Reading a nanobody interface on a PilZ domain, mutant by mutant

The surface this binder covers is a patch of beta strands and the loops around them, on a PilZ domain-containing protein from a Gammaproteobacteria bacterium. The binder is a nanobody (VHH) of 118 residues. Every structure and outcome here comes from computation, with nothing measured at the bench.

Target: MQMSATENSTQEMRGHSRVEVSEVIRVINRQTGMELGRLVNISDEGFMLLGSQPVSEDNILQLSLEFESGENNTSPIQIGVESLWCHSSNDQTQYWSGFYIIDISDEDLERVRHLTG

Starting nanobody: QVQLQESGGGLVQPGGSLRLSCAASGSIDSNYIVGWYRQVPGKERELVATIVGSNLTEFADSARGRFTISRGNAKNTVYLQMNNLKPEDTAVYYCWSLNSGGRGEETWGQGTQVTVSS

The predicted pose of the binder on its target:
């Protein structure tokens, strides 16, 4: 199954749009164990995070979305992504980073769609 | 590509307030990070504040507690409310946006001068 908005429910027939995330969801690099930042917005095709360290562009990463609050399904969402862009503050203490989702299980994709409502 | 136009700058006394407006030529929805940078001549632009969506905001330390950033009812306007202004806030203020749904394309306004002087 392709990760594409065109395969989704009626909400998804109009394409995807990013949804603001109100709860704290940490984004962890599964290969290094390091936290890249917190999730800022998300769709079933991609997301943005805000962190304290830069993320190199045009790399393939294996990430985990880890929930802080107690939800019914609190296991991490595991995703493969391509890093698309990174924007830093002028004092280089904050970094926004954007990602495209390229590998995700069907179960976890539905969890992402549930976050987008 | 979205185009941005700032307004609301001017001369104000220390302790005073100004509200800057940023009008976009199109909708600046949840796919855009929108914010304000400022630049003192001879220095690099520095981030002042950003907003994503309705209320997800970040501030530089120099602005925290004195400035607020908000969206207008129209989907194409963002405001920076600056209170308790100090001479060190004197700068050209630029509206800025980043298309987070694309490859991070940035757009800048032309800037509006804020001068804090007695």
């Amino acid at each position: 199954m392709q990760m594409s908005a065109t395969e989704n429910s009626t909400q998804e027939m109009r394409g995807h749009s990013r949804v603001e995330v109100s709860e704290v969801i940490r984004v962890i690099n599964r290969q290094t164990g390091m936290e890249l930042g917190r999730l800022v917005n998300i769709s079933d095709e991609g997301f943005m995070l805000l962190g304290s360290q830069p993320v190199s562009e045009d790399n393939i990463l294996q990430l985990s979305l880890e929930f802080e609050s107690g939800e019914n399904n609190t296991s991490p969402i595991q995703i493969g992504v391509e890093s698309l862009w990174c924007h830093s503050s002028n004092d280089q203490t904050q970094y926004w980073s954007g990602f495209y989702i390229i590998d995700i299980s069907d179960e976890d994709l539905e969890r992402v769609r549930h976050l987008t409502g | 590509q979205v185009q941005l136009q700032e307004s609301g700058g001017g001369l104000v006394q220390p302790g005073g307030s100004l509200r800057l407006s940023c009008a976009a030529s199109g909708s600046i929805d949840s796919n855009y990070i929108v914010g304000w940078y400022r630049q003192v001549p001879g220095k690099e632009r520095e981030l002042v504040a950003t907003i994503v969506g309705s209320n997800l905001t970040e501030f530089a330390d120099s602005a925290r507690g004195r400035f607020t950033i908000s969206r207008g009812n129209a989907k194409n306007t963002v405001y920076l409310q600056m209170n308790n202004l100090k001479p060190e806030d004197t700068a050209v203020y630029y509206c800025w946006s980043l298309n987070s749904g694309g490859r991070g394309e940035e757009t800048w306004g032309q800037g509006t001068q804020v001068t804090v002087s007695s």

Numbering is sequential along each chain, with no antibody scheme. Mutations are always in the binder, and each mutant is built on and compared with the incumbent, the best design up to that point.

1. Carrying W96L and S100W, the binder is probably much weaker than the starting design. In CDR3, binder W96 lies against target H87, while S100 hydrogen-bonds to the backbone of target R18 and nestles beside M48 and W85. The mutant cannot be placed reliably on the target. Losing one ring or forcing another into a serine-sized space could each be responsible.

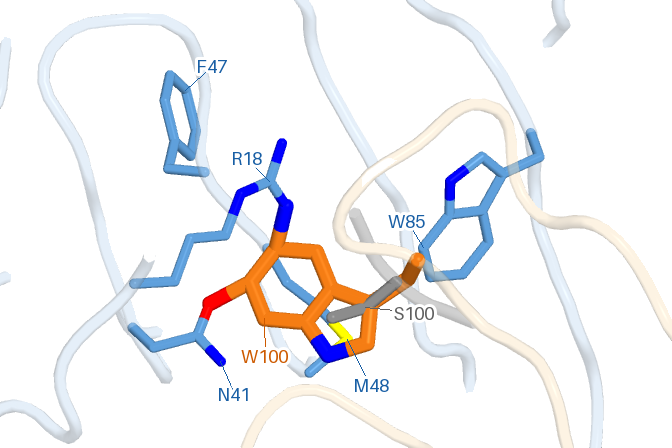
S100W beside target R18, M48 and W85, with the old side chain gray, the new one orange and target residues blue. Each close-up shows one of several predicted models, with close polar atoms joined by dashes; the text counts only contacts that most of the models share.

2. Probably, I33V leaves the binder holding the target more tightly. This CDR1 residue gives up target W85 but keeps M48 and W96. Meanwhile, binder L98 reaches target W96, binder R103 hydrogen-bonds to the target's L84 backbone, and binder E106 meets target H87. Removing a methyl group seems to let CDR3 settle closer. This mutant becomes the incumbent.

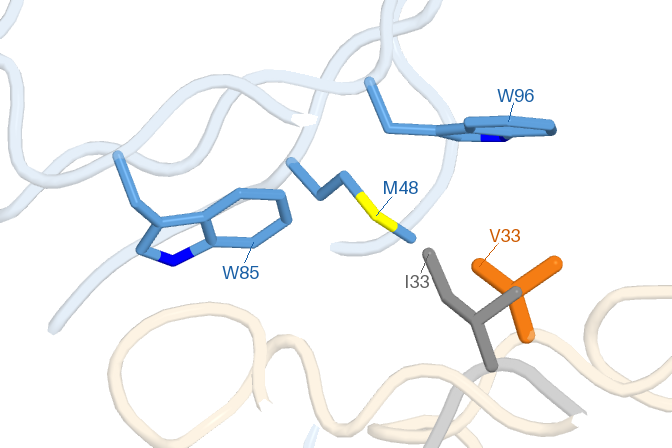
I33V with target M48, W85 and W96.

3. With V52M and G104F, predicted binding trails the incumbent's by a long way. V52 in CDR2 rests against target V40, and G104 in CDR3 only grazes target W85. Both replacements add bulk, so crowding is plausible, but there is no trustworthy model of the complex to show where.

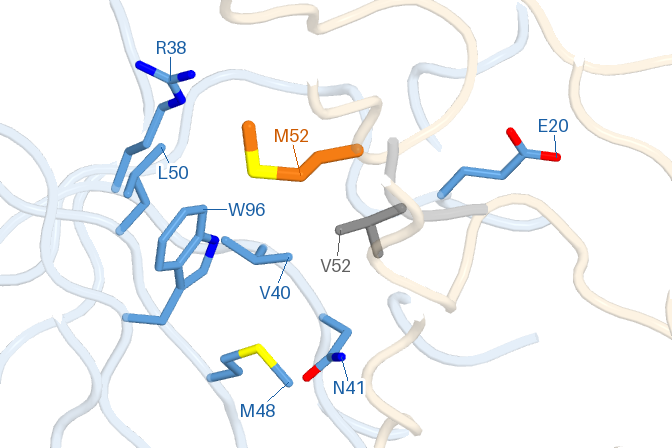
V52M among target E20, V40, N41 and M48.

4. The G101R mutant is modelled as about equivalent to the incumbent. The CDR3 glycine hardly reaches target R18, whereas arginine lies along M13 and R18 and hydrogen-bonds to the backbone of target E12, M13 and G15. Binder S100 adds a backbone hydrogen bond to target W85. Tying down a probably flexible stretch may cost as much as these contacts return. The incumbent stays.

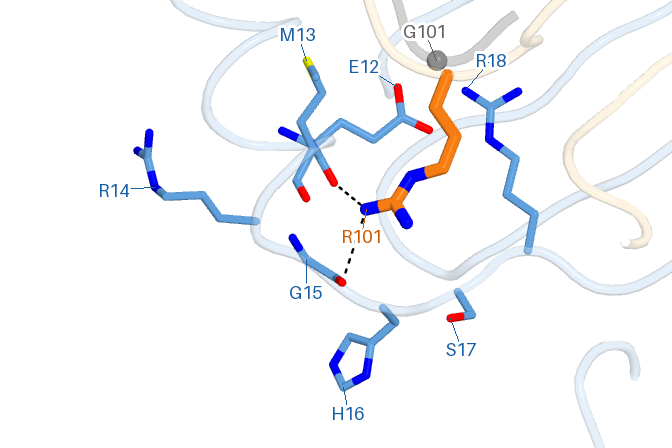
G101R with target residues E12 through R18.

5. Carrying N31L and G104A, the binder is probably far weaker than the incumbent, and it finds no dependable position on the target. N31 in CDR1 touches target R18 and hydrogen-bonds to its backbone, which a leucine side chain cannot do. Alanine adds only a methyl near target W85, but it also restricts the loop's backbone. Either could matter.

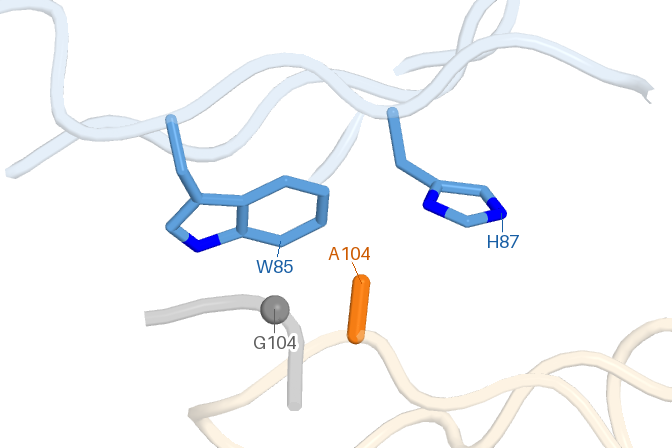
G104A near target W85 and H87.

6. Probably, G53S with G104R leaves the binder much less tightly attached. The two glycines make only glancing contact, G53 in CDR2 with target E20 and G104 with target W85. The mutant's placement is too uncertain to interpret. Glycine allows turns that other residues resist, so these positions may serve mainly to shape their loops.

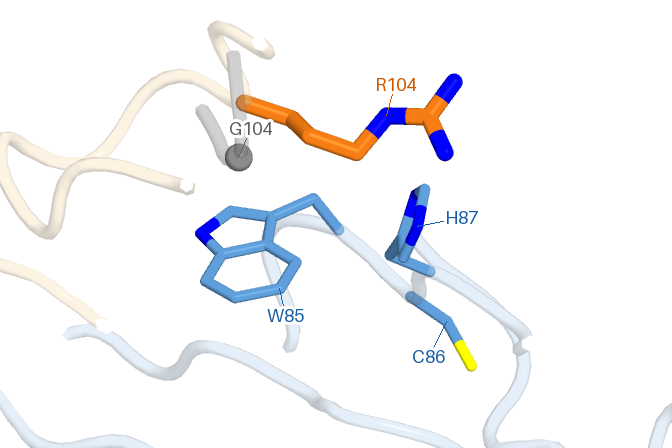
G104R near target W85, C86 and H87, with the mutant overlaid on the earlier pose.

7. With L56I and E106T, predicted binding surpasses the incumbent's. In CDR2, isoleucine keeps leucine's contact with target V40 and adds E20, although binder V52 loses its hold on V40. In CDR3, threonine stays against target H87 without glutamate's hydrogen bond, so that bond appears dispensable. Framework Y37 also gains contact with target N90. Credit cannot be divided between the mutations, and both carry forward.

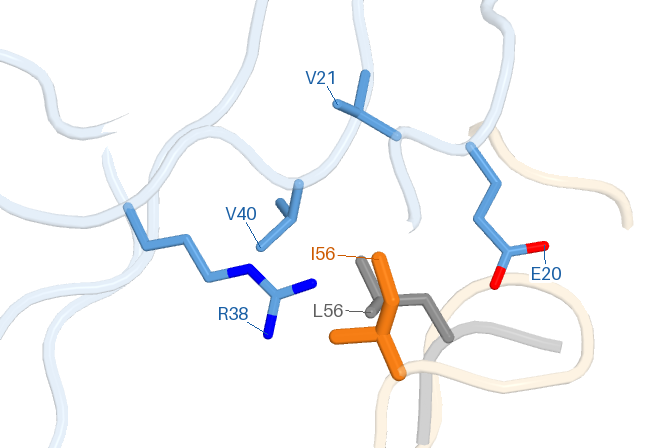
L56I with target E20, V21, R38 and V40.

8. The V52T mutant is modelled as a badly compromised binder. Valine now sits against target M48, whereas threonine loses that contact and only skims target E20 and V40. Nearby bonds shift too: binder N55 loses its backbone hydrogen bond to target E20, and binder S30 replaces N31 in bonding to the target's R18 backbone. Threonine is nearly valine's shape, so the likely problem is a hydroxyl in a greasy spot.

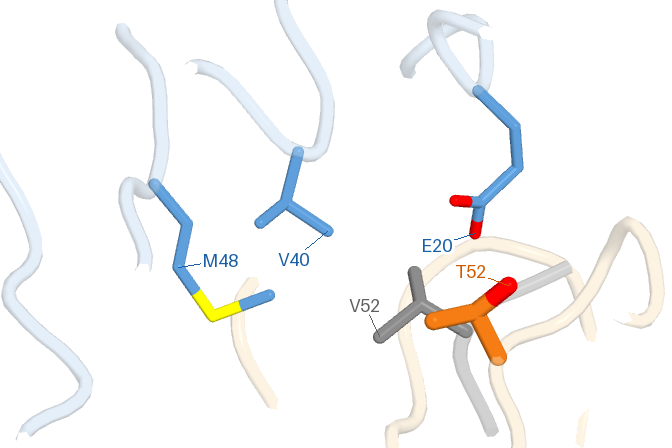
V52T with target E20, V40 and M48.

9. Carrying L98G and R103K, the binder is probably much weaker than the incumbent, with no clear binding geometry. L98 in CDR3 lies among the rings of target W85, H87 and W96, and glycine would leave a hole there. Lysine keeps the charge of R103 but may not reproduce its hydrogen bond to the target's L84 backbone.

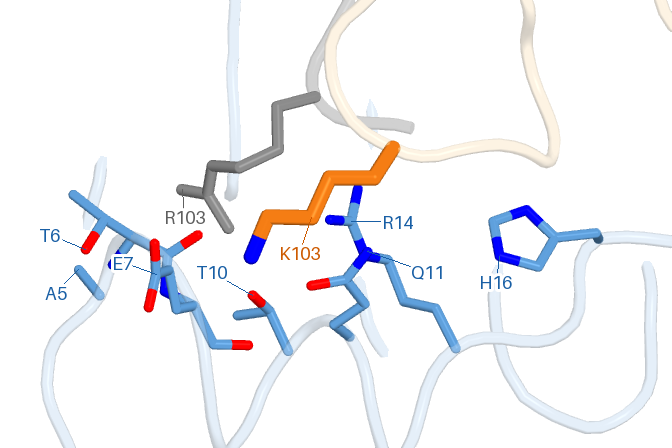
R103K near target Q11, R14 and H16, with the mutant superimposed on the earlier pose.

10. Probably, S54K with L98S leaves the binder gripping far less tightly. S54 in CDR2 hydrogen-bonds through its backbone to target E20. Lysine might look like a good partner for that glutamate, but no convincing complex emerges. Serine is small and polar for the aromatic cluster around binder position 98, which could mask any benefit from the lysine.

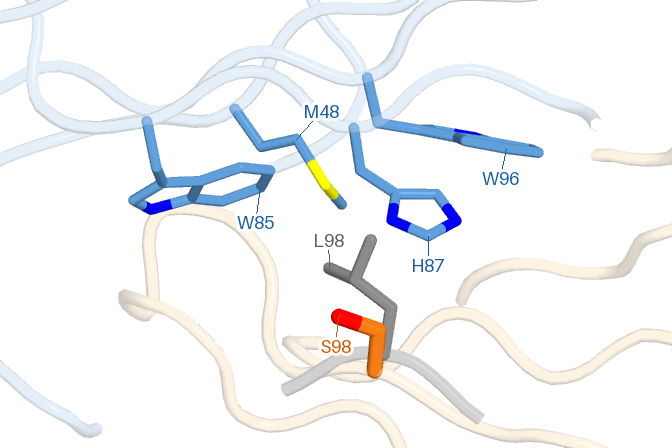
L98S among target M48, W85, H87 and W96, with the mutant set on the earlier pose.

11. With S54I and L98D, predicted binding falls far behind the incumbent's, and the pose is again unresolved. Isoleucine puts a branched side chain beside the backbone bond to target E20. Aspartate would bury a charge against the target's tryptophans, which is usually costly. The pattern suggests that position 98 needs hydrophobic bulk, although each replacement so far comes with a second mutation.

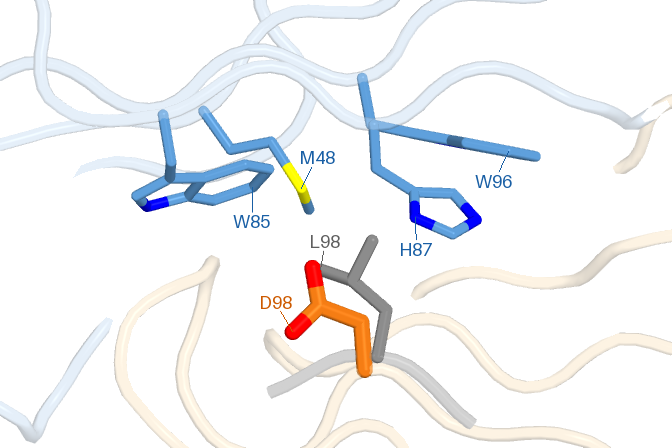
L98D among target M48, W85, H87 and W96, with the mutant overlaid on the earlier pose.

12. The V33L, E58K mutant is modelled as a poorer binder, and it docks differently. Originally V33 touches target M48 and W96, while E58 in CDR2 leans on target L50. Now L33 meets target I102, with a backbone-to-backbone hydrogen bond, and K58 forms a salt bridge with target E82. These attractive contacts come at the expense of the old ones.

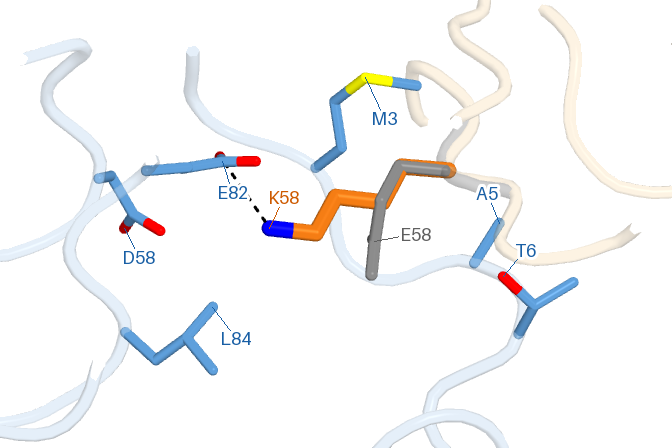
E58K with target D58, E82 and L84, with the old binder placed on the new pose.

13. Carrying G104E and T106V, the binder is probably far weaker than the incumbent. Glutamate makes fuller contact with target W85 than glycine does, and valine still touches target H87. Further off, binder N55 loses its backbone bond to target E20, while binder S54 gains a hydrogen bond there. The contacts do not explain so large a drop, but every mutant that replaces G104 has fared badly.

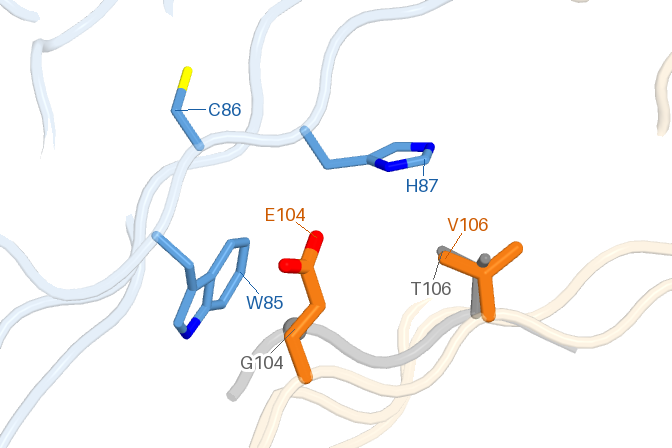
G104E and T106V with target W85, C86 and H87.

14. Probably, S30A with G101R leaves the binder more tightly bound. In CDR1, alanine gives up serine's hydrogen bond to the target's E20 backbone but keeps contact with V19 and E20 and the backbone bond to N41. R101 lies along target M13 and R18, despite the like charge of R18, and binder S100 gains a backbone bond to target W85. G101R alone makes little difference on an earlier incumbent, which hints at S30A or the combination as the cause. Both are kept.

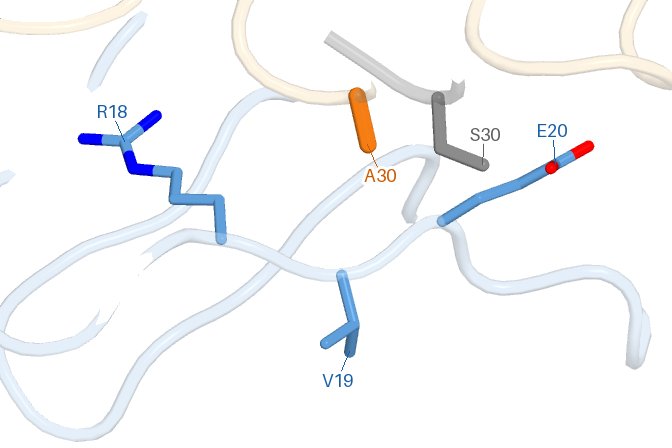
S30A with target R18, V19 and E20.

15. With N31M and V52L, predicted binding lags far behind the incumbent's, and no credible docking appears. Methionine cannot replace the hydrogen bond from N31 to the target's R18 backbone. Leucine keeps position 52 hydrophobic but may be too large beside target M48. The two effects cannot be separated.

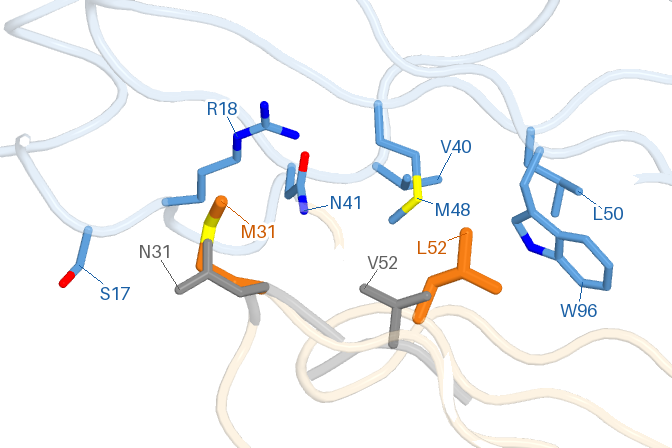
N31M and V52L near target R18, V40 and M48, with the mutant superimposed on the earlier pose.

16. The W96Y, R101D mutant is modelled as a severely weakened binder. Aspartate turns a like-charge pairing with target R18 into a salt bridge, though it loses M13. However, binder W96 lies against target H87 and W96, and the smaller tyrosine only brushes H87. Binder N55 also loses its backbone bond to target E20. The lost aromatic packing plausibly outweighs the better charge match.

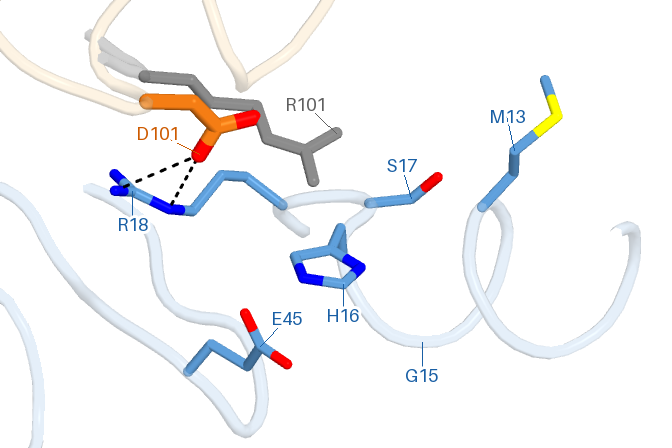
R101D with target M13, H16 and R18.

17. Carrying I56V and G102D, the binder is probably stronger than the incumbent. Valine loses a backbone hydrogen bond to target E20, but still touches E20 and V40 and adds S22. D102 in CDR3 has no consistent partner, where glycine skims target L84 and W85. Framework Y37 gains contact with target S89 and N90, including a hydrogen bond to the N90 backbone. A subtle reseating may explain the gain, and both mutations carry forward.

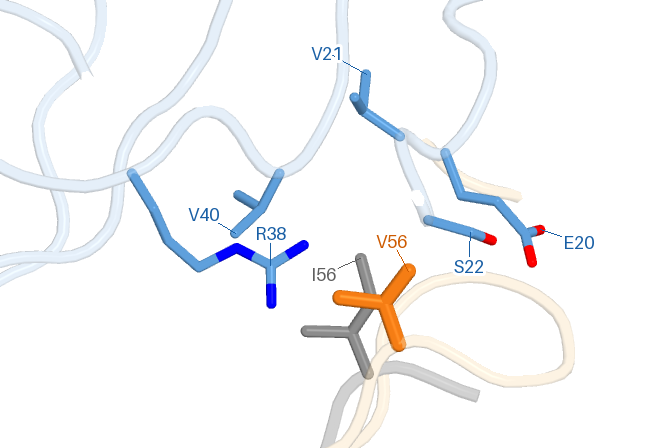
I56V with target E20, S22 and V40.

18. Probably, V33F with S54R leaves the binder attached much more loosely. Phenylalanine adds target W85 and H87 to valine's M48 and W96, but the binder shifts to another pose. R54 loses serine's backbone bond to target E20 and finds no lasting partner. The large ring may push the binder out of register, which would fit the predicted advantage of valine over isoleucine.

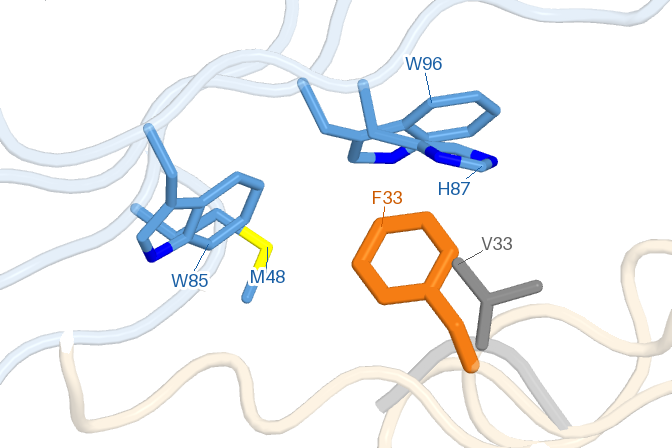
V33F among target M48, W85, H87 and W96, with the old binder placed on the new pose.

19. With V52L and R103G, predicted binding is far below the incumbent's. Leucine presses on target E20 and V40, which valine now only grazes. Glycine loses arginine's hydrogen bond to the target's L84 backbone and most of its contact with W85. Framework Y37 also loses its hold on target S89 and N90. Either a crowded CDR2 or a loosened CDR3 could be at fault.

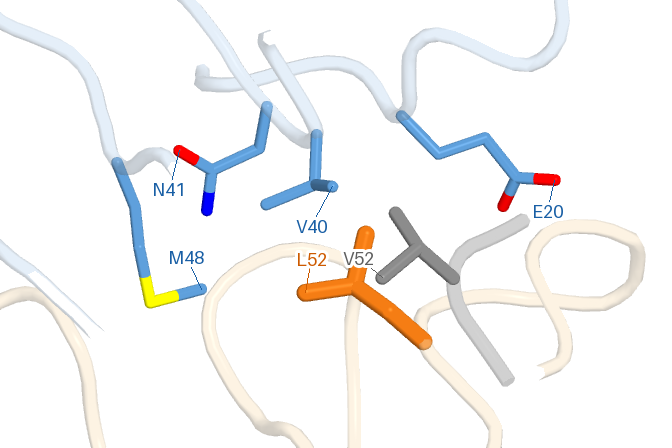
V52L with target E20, V40, N41 and M48.

The best design overall is mutant 17, which differs from the start by S30A, I33V, L56V, G101R, G102D and E106T. Its predicted binding is far better than the starting nanobody's, and its interface is modelled with confidence.

Final nanobody: QVQLQESGGGLVQPGGSLRLSCAASGSIDANYVVGWYRQVPGKERELVATIVGSNVTEFADSARGRFTISRGNAKNTVYLQMNNLKPEDTAVYYCWSLNSRDRGETTWGQGTQVTVSS

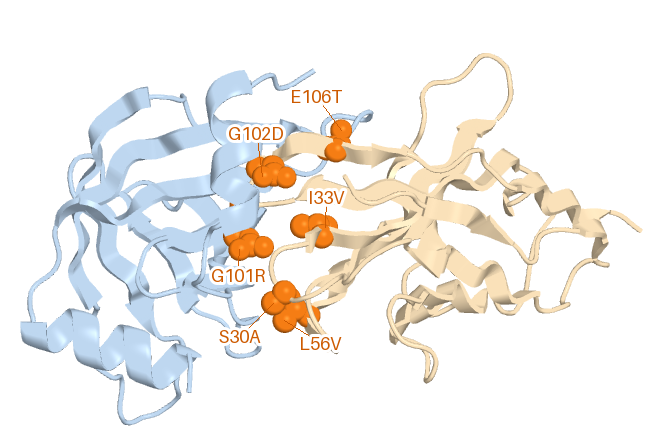
The final complex, with the target pale blue, the binder pale orange and side chains that differ from the start as orange spheres.

So what does this target want? The predictions favor close-fitting hydrophobic cover over target M48, W85, H87 and W96, supplied by a small valine at binder position 33, tryptophan at 96 and leucine at 98. Around target E20 and V40, they favor compact nonpolar residues at binder positions 30, 52 and 56, with backbone hydrogen bonds from binder S54 and N55 to E20.

Polar contacts complete the modelled interface: binder N31 and S100 meet target R18, binder R103 bonds to the target's L84 backbone, and framework Y37, E44, L47 and W108 engage the target's S89 to Q94 loop. Glycine looks safest at binder position 104.

The predictions argue against extra bulk at binder positions 33 and 52, a hydroxyl at 52, smaller side chains at 96, and small or charged ones at 98. Only I33V, V52T and G101R are tested alone, so the other preferences are inferred from pairs. Throughout, a new salt bridge or extra contact is no guarantee of better predicted binding, and the gains come from modest changes that preserve the pose.